# Side-chain replacements in a minibinder against trimethylguanosine synthase

The target is trimethylguanosine synthase from *Wallemia mellicola*. Its site combines an exposed β-strand with neighbouring helices and loops, where hydrophobic patches lie among charged side chains.

Target sequence: MEDKYKELIYRDKSQVPEHLLKYYHQRNRLFSQYDQGILLDEESWYSVTPELIAMQTAERCRCNVIVDAFCGVGGNAIAFAFTCEKVIAIDIDPIKIELAKHNAKIYCVDDRIKFINMNYIDWYNSYKRDYDIDIIFYSPPWGGIDYLDTFKLNNLKPVTGTELVKLAKSITPNVCMFLPRNTTIEDISELDERVEIEENWMSGKFKAITVYLGDFYN

Starting 65-residue binder: NETIEVEDEDGKQHIVPPVYFDDGYDEDDDFELFGIPDDPNAEISELTKQALELLRKQLEREARQ

Here is the predicted structure of the unmutated complex.
């Protein structure tokens, strides 16, 4: 692992690409254990859930089995491993799965996480219902220049946000989504008859929302 | 800091009290989650603004009855 991903290791700020310096200066907000050897690819610096937010979501998602459908480098999956008996962590990118496994070992929770390198839709179609899933969590890549003013759930690719919710509801009524701060109430209200919206503020700045459909821990 | 309940044609939304994290970083220390710039002057969220607008419309409808 160490030799294969040496270029992802920054020993000091002089090694950090300029466009990542802002995130690197705040690396411990993303992973409190960053200096113990956490690895992020370039994309993940922009998109990983800050640890305190991930831990809040994990507290609300206390359950037996949770699916992290787009786990990335493991930010949410690691947090879920502290509050859930078993985490199923899925990502289409094999590099992200390798990094997530590595990062989970640093937090000593890799034994609670089953990592699956697979397209989520393919995993959904292969799921045989041979065990119960209590919660499905979605944090798909929300990126793109189209976020300038308003985030639209139906702009997600390859499957829209409403389609993702429909897939999850065929497995469990309990769906949790991590969404950009500029998502509209109109889009959220279409997802379920009853929706709980939680705002996440860090140091006086509104960062993102977490949406809960169904029954969650209080 | 109360839960805001808003009812529209599609159902009821619950905006729970915001979660505020203080991780020891300065307010001027900033990063762009999902590449979305922070709004440095916002005192209330876009969601709260939307919720208040929905409540205003509901009150106008009720006043016409």
């Amino acid at each position: 692992m160490e030799d294969k991903y040496k270029e992802l290791i920054y020993r000091d700020k002089s090694q950090v690409p300029e466009h990542l310096l802002k995130y690197y200066h705040q690396r411990n907000r993303l992973f409190s254990q960053y200096d113990q050897g956490i690895l992020l690819d370039e994309e993940s610096w922009y998109s990983v859930t800050p640890e305190l937010i991930a831990m809040q979501t994990a507290e609300r998602c206390r359950c037996n089995v949770i699916v992290d459908a787009f786990c990335g480098v493991g930010g949410n999956a690691i947090a879920f491993a502290f509050t859930c008996e078993k985490v199923i962590a899925i990502d289409i990118d094999p590099i992200k799965i390798e990094l997530a496994k590595h990062n989970a070992k640093i937090y000593c929770v890799d034994d609670r996480i089953k990592f699956i390198n697979m397209n989520y839709i393919d995993w959904y179609n292969s799921y045989k219902r041979d065990y119960d899933i209590d919660i499905i969590f979605y944090s798909p890549p929300w990126g793109g220049i189209d976020y300038l003013d308003t985030f639209k759930l139906n702009n997600l690719k390859p499957v829209t946000g409403t389609e993702l919710v429909k897939l999850a509801k065929s497995i469990t009524p309990n769906v949790c989504m991590f969404l950009p701060r500029n998502t509209t109430i109109e889009d959220i209200s279409e997802l379920d008859e009853r929706v709980e919206i939680e705002e996440n503020w860090m140091s006086g700045k509104f960062k993102a929302i977490t949406v809960y459909l169904g029954d969650f821990y209080n | 800091n109360e839960t805001i309940e808003v009812e529209d044609e599609d159902g009821k939304q619950h905006i729970v009290p915001p979660v505020y994290f203080d991780d020891g970083y300065d307010e001027d220390d900033d990063f762009e989650l999902f590449g979305i710039p922070d709004d440095p002057n916002a005192e209330i969220s876009e969601l709260t603004k939307q919720a208040l607008e929905l409540l205003r419309k509901q009150l106008e409808r009720e006043a016409r009855q």

All structures and binding effects described here are computed predictions, not experimental observations. Each mutant is built from and compared with the reference, the best design so far. Replaced residues always belong to the binder.

## 1. E43F and Q50R

Loop residue E43 grazes target W201, while helical Q50 lies against target I185 and hydrogen-bonds to its backbone. Replacing both is predicted to weaken binding. The mutant cannot be placed reliably, so loss of that bond is only a possible cause.

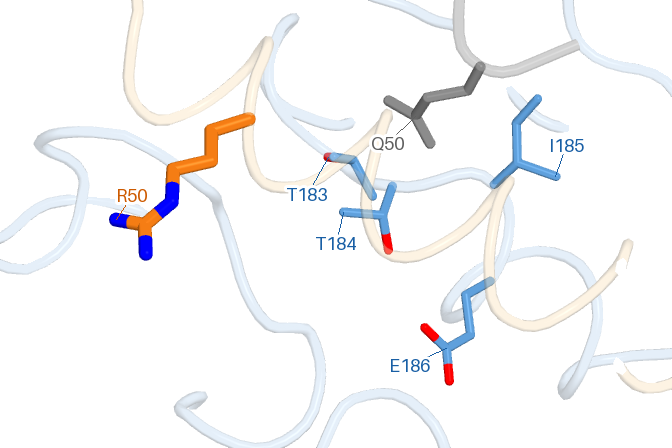
Q50R overlaid on the reference pose, with the old side chain gray, the new one orange, and target T184, I185 and E186 blue. The close-ups each come from a single predicted structure, whose polar contacts are dashed; some don't hold up in repeat predictions, and the text doesn't count them.

## 2. K12G and F21W

Strand residue K12 pairs with the backbone of target E193 and V195, and F21 nestles among target L52, I53, Q56, N200 and M202. The result is a predicted loss, without a dependable structure. Glycine may loosen the strand, or tryptophan may overfill the pocket.

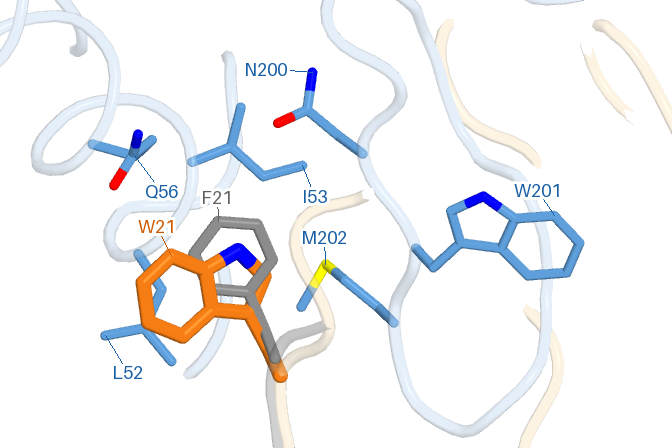
F21W beside target L52, I53 and M202.

## 3. P37D, S45F and Q50M

The P37 backbone bonds to target R181, S45 bonds to target E199 beside F206, and Q50 meets target I185. Predicted binding is weaker. The geometry is uncertain, but neither phenylalanine nor methionine can reproduce the original side-chain hydrogen bonding.

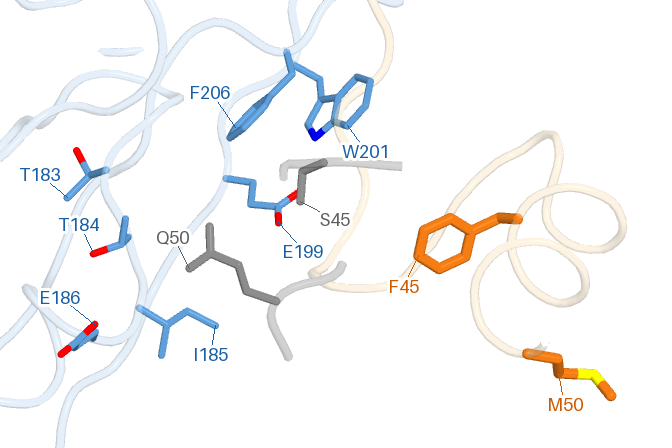
S45F and Q50M overlaid on the reference pose near target I185, E199 and F206.

## 4. F31V, L33A and D39V

In the binder's long loop, F31 contacts target Y23, Q26, R29, P50 and K207, L33 contacts target P50, F178 and K207, and D39 brushes target R181. The mutant is inferior by the score and lacks a trustworthy placement. Shrinking two hydrophobic residues together may bury too little surface.

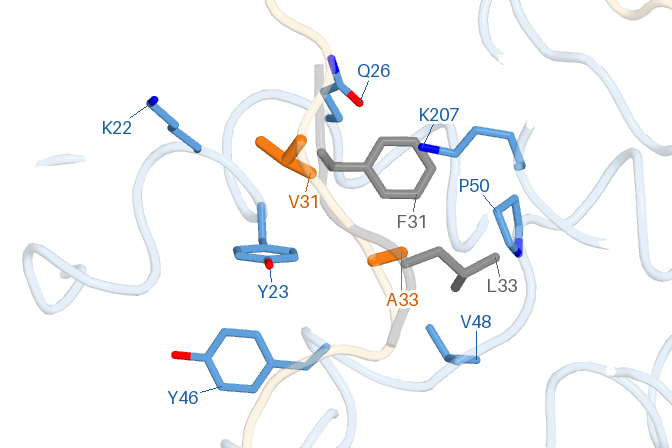
F31V and L33A near target Y23, P50 and K207.

## 5. Q13E and V19A

On the binder's strands, Q13 touches target S189 and V19 touches target Q56 and E198. These replacements are predicted to weaken binding. No reliable complex emerges to distinguish the added charge from the reduced packing.

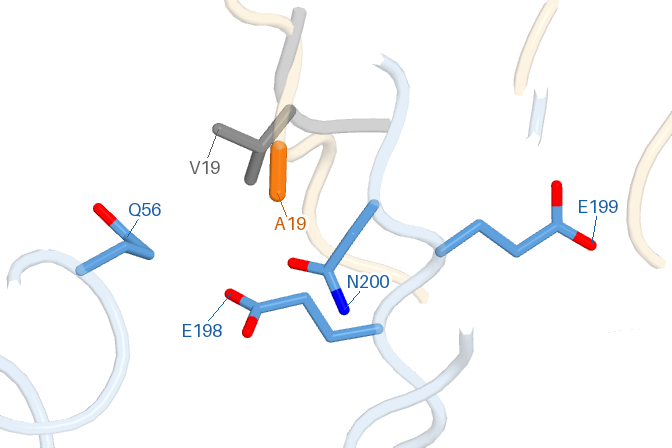
V19A beside target Q56 and E198.

## 6. I15M, L33I and E46I

I15 rests on target I197, L33 sits by target P50 and F178, and helical E46 forms a salt bridge with target R181. A predicted loss follows. Removing the bridge could contribute, although the binding mode is unresolved.

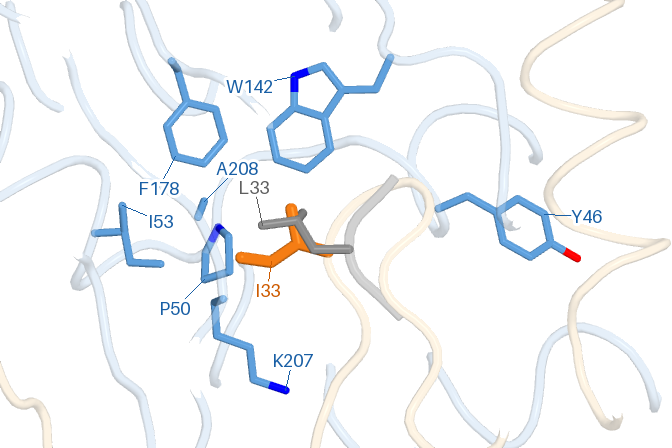
L33I among target P50, F178 and K207.

## 7. D8Q and F21D

D8 only skims target S189, whereas F21 fills the pocket at target L52, I53 and M202. Predicted binding is weaker, with no convincing arrangement of the chains. A carboxylate probably suits this largely nonpolar pocket poorly.

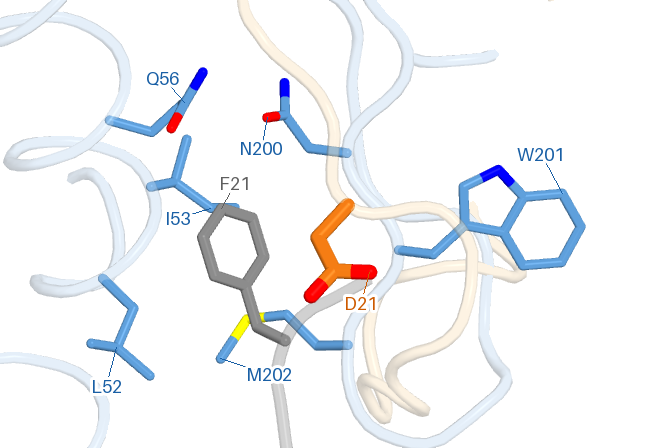
F21D overlaid on the reference pose at target L52, I53 and M202.

## 8. F31M and Q50Y

F31 lies against target Y23, Q26 and R29, and Q50 bonds to the backbone of target I185. This pair is inferior by the score, and its placement is doubtful. Every Q50 replacement so far accompanies a loss, suggesting a role for its amide, though none is tested alone.

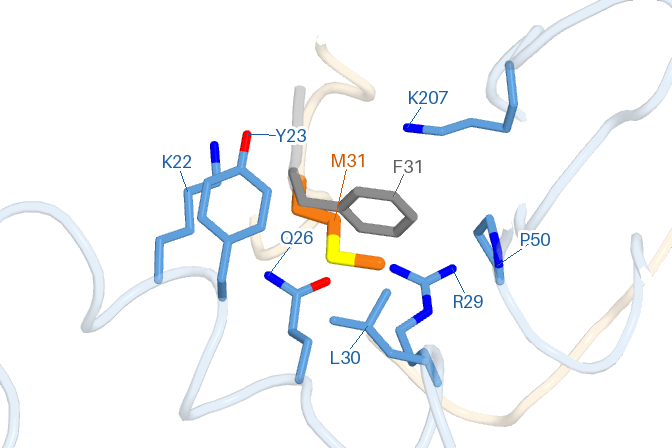
F31M beside target Y23, Q26 and R29.

## 9. I36D, P37D and A51I

I36 contacts target Y147, P180 and R181, the P37 backbone bonds to that arginine, and A51 just reaches target I185. The outcome is a predicted loss, with uncertain geometry. Adjacent aspartates may sacrifice both hydrophobic contact and loop rigidity.

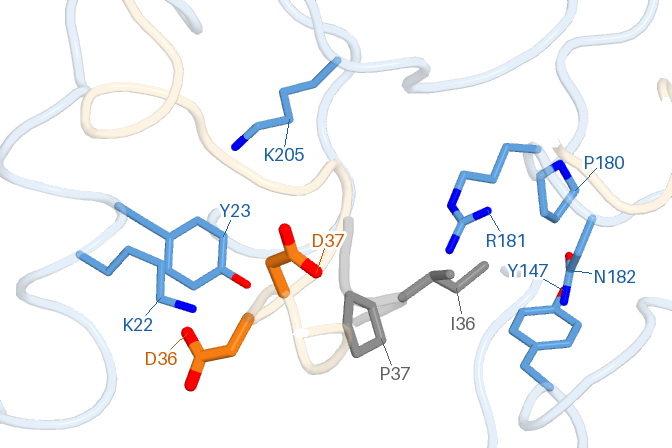
I36D and P37D overlaid on the reference pose near target Y147, P180 and R181.

## 10. D23S, G35P and D38T

D23 and D38 form salt bridges with target R29 and K207 respectively, and G35 grazes target Y46. Together the replacements are predicted to weaken binding. Without a credible structure, lost charge pairing and a backbone constrained by proline are both plausible causes.

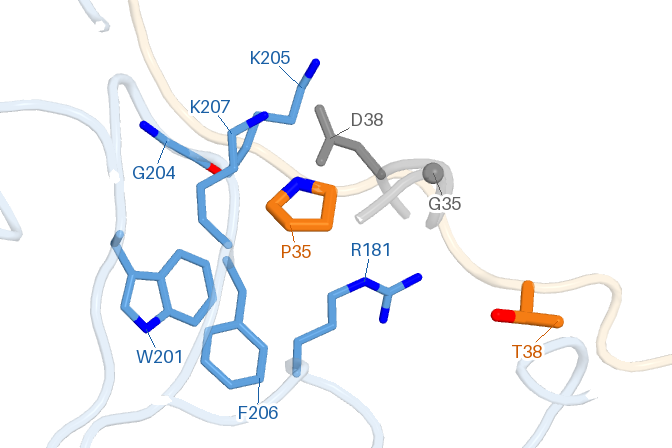
G35P and D38T overlaid on the reference pose near target R181, K205 and K207.

## 11. H14F, V19A and F31I

H14 touches target R194 and pairs with the backbone of target V195 and I197. V19 meets target Q56 and E198, and F31 spans target Y23, Q26, R29, P50 and K207. The predicted gain is large, and this mutant becomes the reference.

F14 now lies against target I185, S189 and V195, while binder Q13 takes over from K12 a backbone bond to target E193, suggesting a shift in strand pairing. A19 keeps its backbone bonds but loses target Q56, and I31 contacts target Y23, Q26 and L30. Burial of the new ring may explain the gain, but no replacement is isolated.

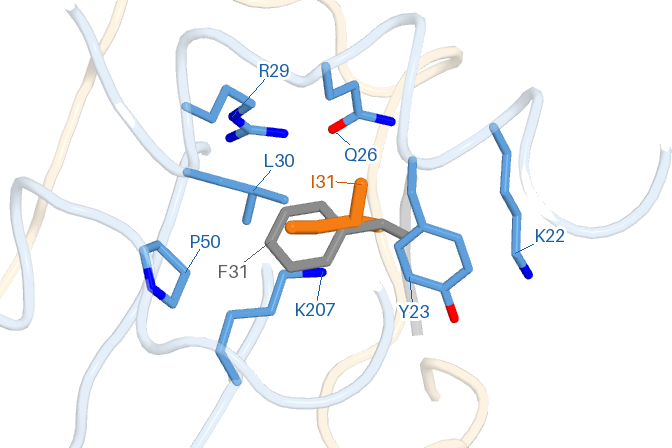
F31I beside target Y23, Q26 and L30.

## 12. L33F and A51L

L33 now touches target P50 and K207, and A51 has marginal contact with target I185. Predicted binding is weaker. F33 adds target F178 and A208, and L51 settles against target I185, but binder P17 loses its backbone bond to target E199. The extra bulk may disturb strand pairing elsewhere.

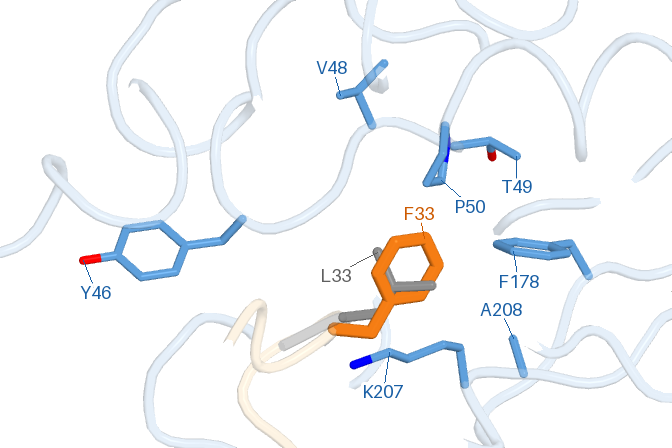
L33F among target P50, F178 and A208.

## 13. Y25D, E32F and P37D

Y25 leans on target Q26 and R29, E32 forms a salt bridge with target K22, and P37 meets target Y147 and R181. The mutant is inferior by the score. D25 has no lasting contact, D37 hardly reaches target R181, and F32 covers target K22 and Y23 without the bridge. The new packing apparently fails to compensate.

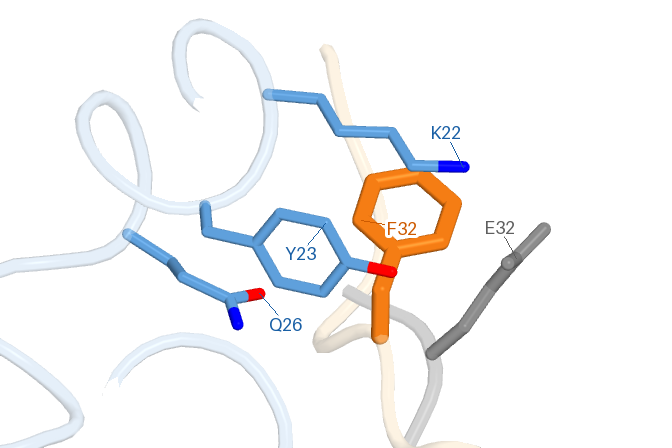
E32F beside target K22, Y23 and Q26.

## 14. D23R and D29E

D23 pairs its charge with target R29 and touches target L52, while the backbone of binder D29 bonds to target Q26. A large predicted loss results. E29 preserves its bond, but R23 loses the bridge and binder Y25 leaves target Q26 and R29. Charge reversal beside the target arginine is the likelier cause.

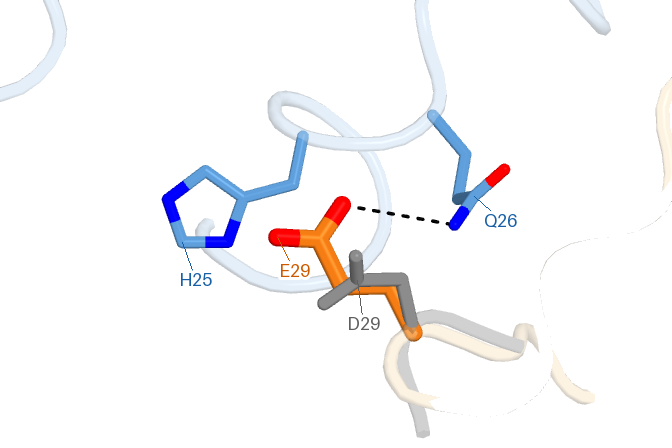
D29E near target H25 and Q26.

## 15. F14L, L33I and I36N

F14 contacts target I185, S189 and V195, L33 contacts target P50 and K207, and I36 contacts target Y147, P180 and R181. Predicted binding is much weaker, and the complex cannot be modelled reliably. Removing the ring and making position 36 polar may undermine separate hydrophobic anchors.

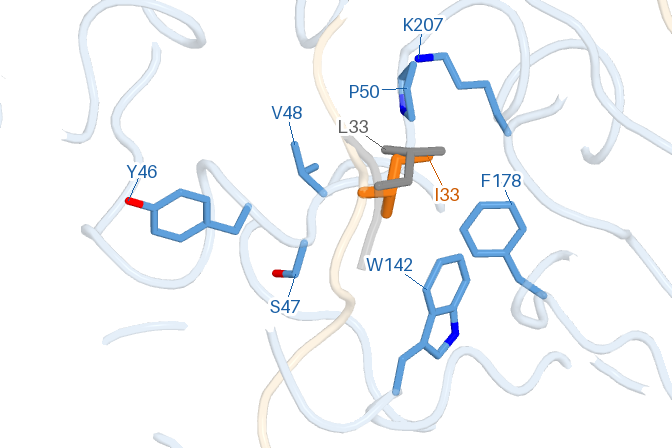
L33I near target P50, W142 and F178.

## 16. D29Y and L33V

The D29 backbone bonds to target Q26, and L33 rests against target P50 and K207. Predicted binding is essentially unchanged, so the reference stays. Y29 meets target H25 and V33 adds target F178 and A208, perhaps offset by losses such as the contact between binder P37 and target Y147.

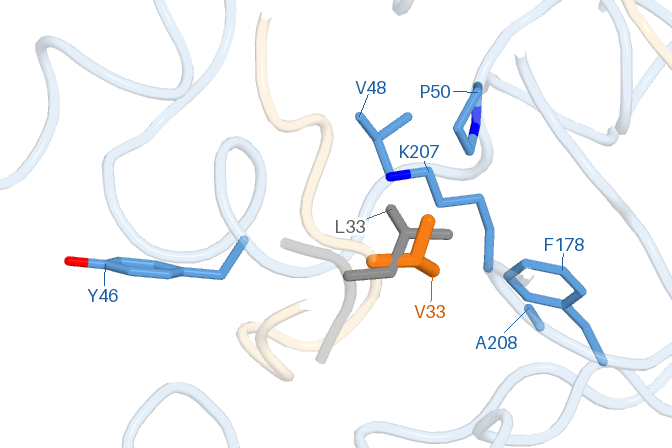
L33V among target P50, F178 and A208.

## 17. A19V and I36L

Strand residue A19 touches target E198, and loop residue I36 touches target Y147, P180 and R181. The pair is predicted to strengthen binding and is carried forward. V19 recovers target Q56, L36 exchanges target P180 for N182, and binder D39 gains a salt bridge with target R181. Fuller strand packing, a better seated loop, or both may be responsible.

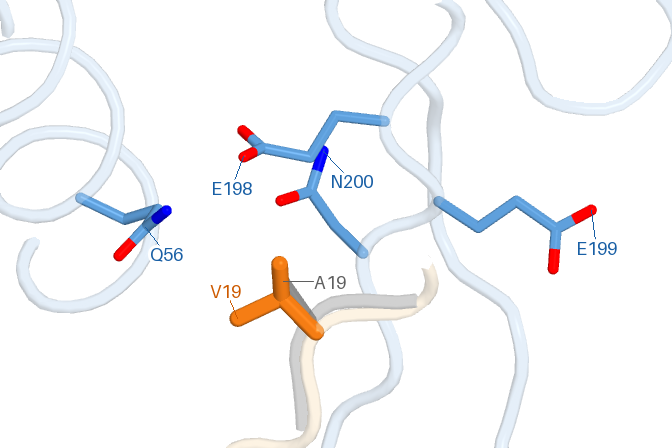
A19V beside target Q56 and E198.

## What the predictions favor

The best design is mutant 17, far superior to the start by the score and confidently modelled. It carries H14F, F31I and I36L, with V19 restored.

Final sequence: NETIEVEDEDGKQFIVPPVYFDDGYDEDDDIELFGLPDDPNAEISELTKQALELLRKQLEREARQ

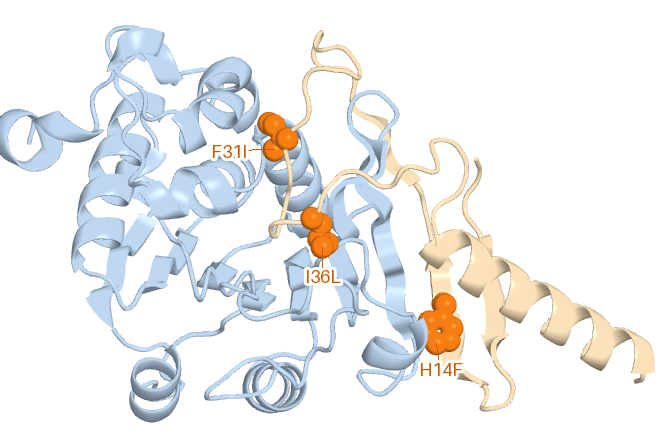
The final complex, with the target pale blue, the binder pale orange, and side chains that differ from the start as orange spheres.

The predictions favor binder strands that pair with the target backbone from E193 to S203, supported by hydrophobic side chains: F14 against target I185 and V195, V19 against target Q56 and E198, and F21 by target L52, I53 and M202. In the long loop, they favor medium aliphatic residues at 31, 33 and 36, with the unvaried F34 against target W142 and F178. Acidic D23, E32 and D38 complement target R29, K22 and K207 respectively, while binder S45 and Q50 supply hydrogen bonds.

Because replacements always come in groups, the cautions are inferences. The predictions disfavor positive charge at binder position 23, polar residues at 36, aspartate at 37, tryptophan or aspartate at 21, and loss of Q50. Added bulk also warrants care, since new local contacts can come at the expense of strand pairing.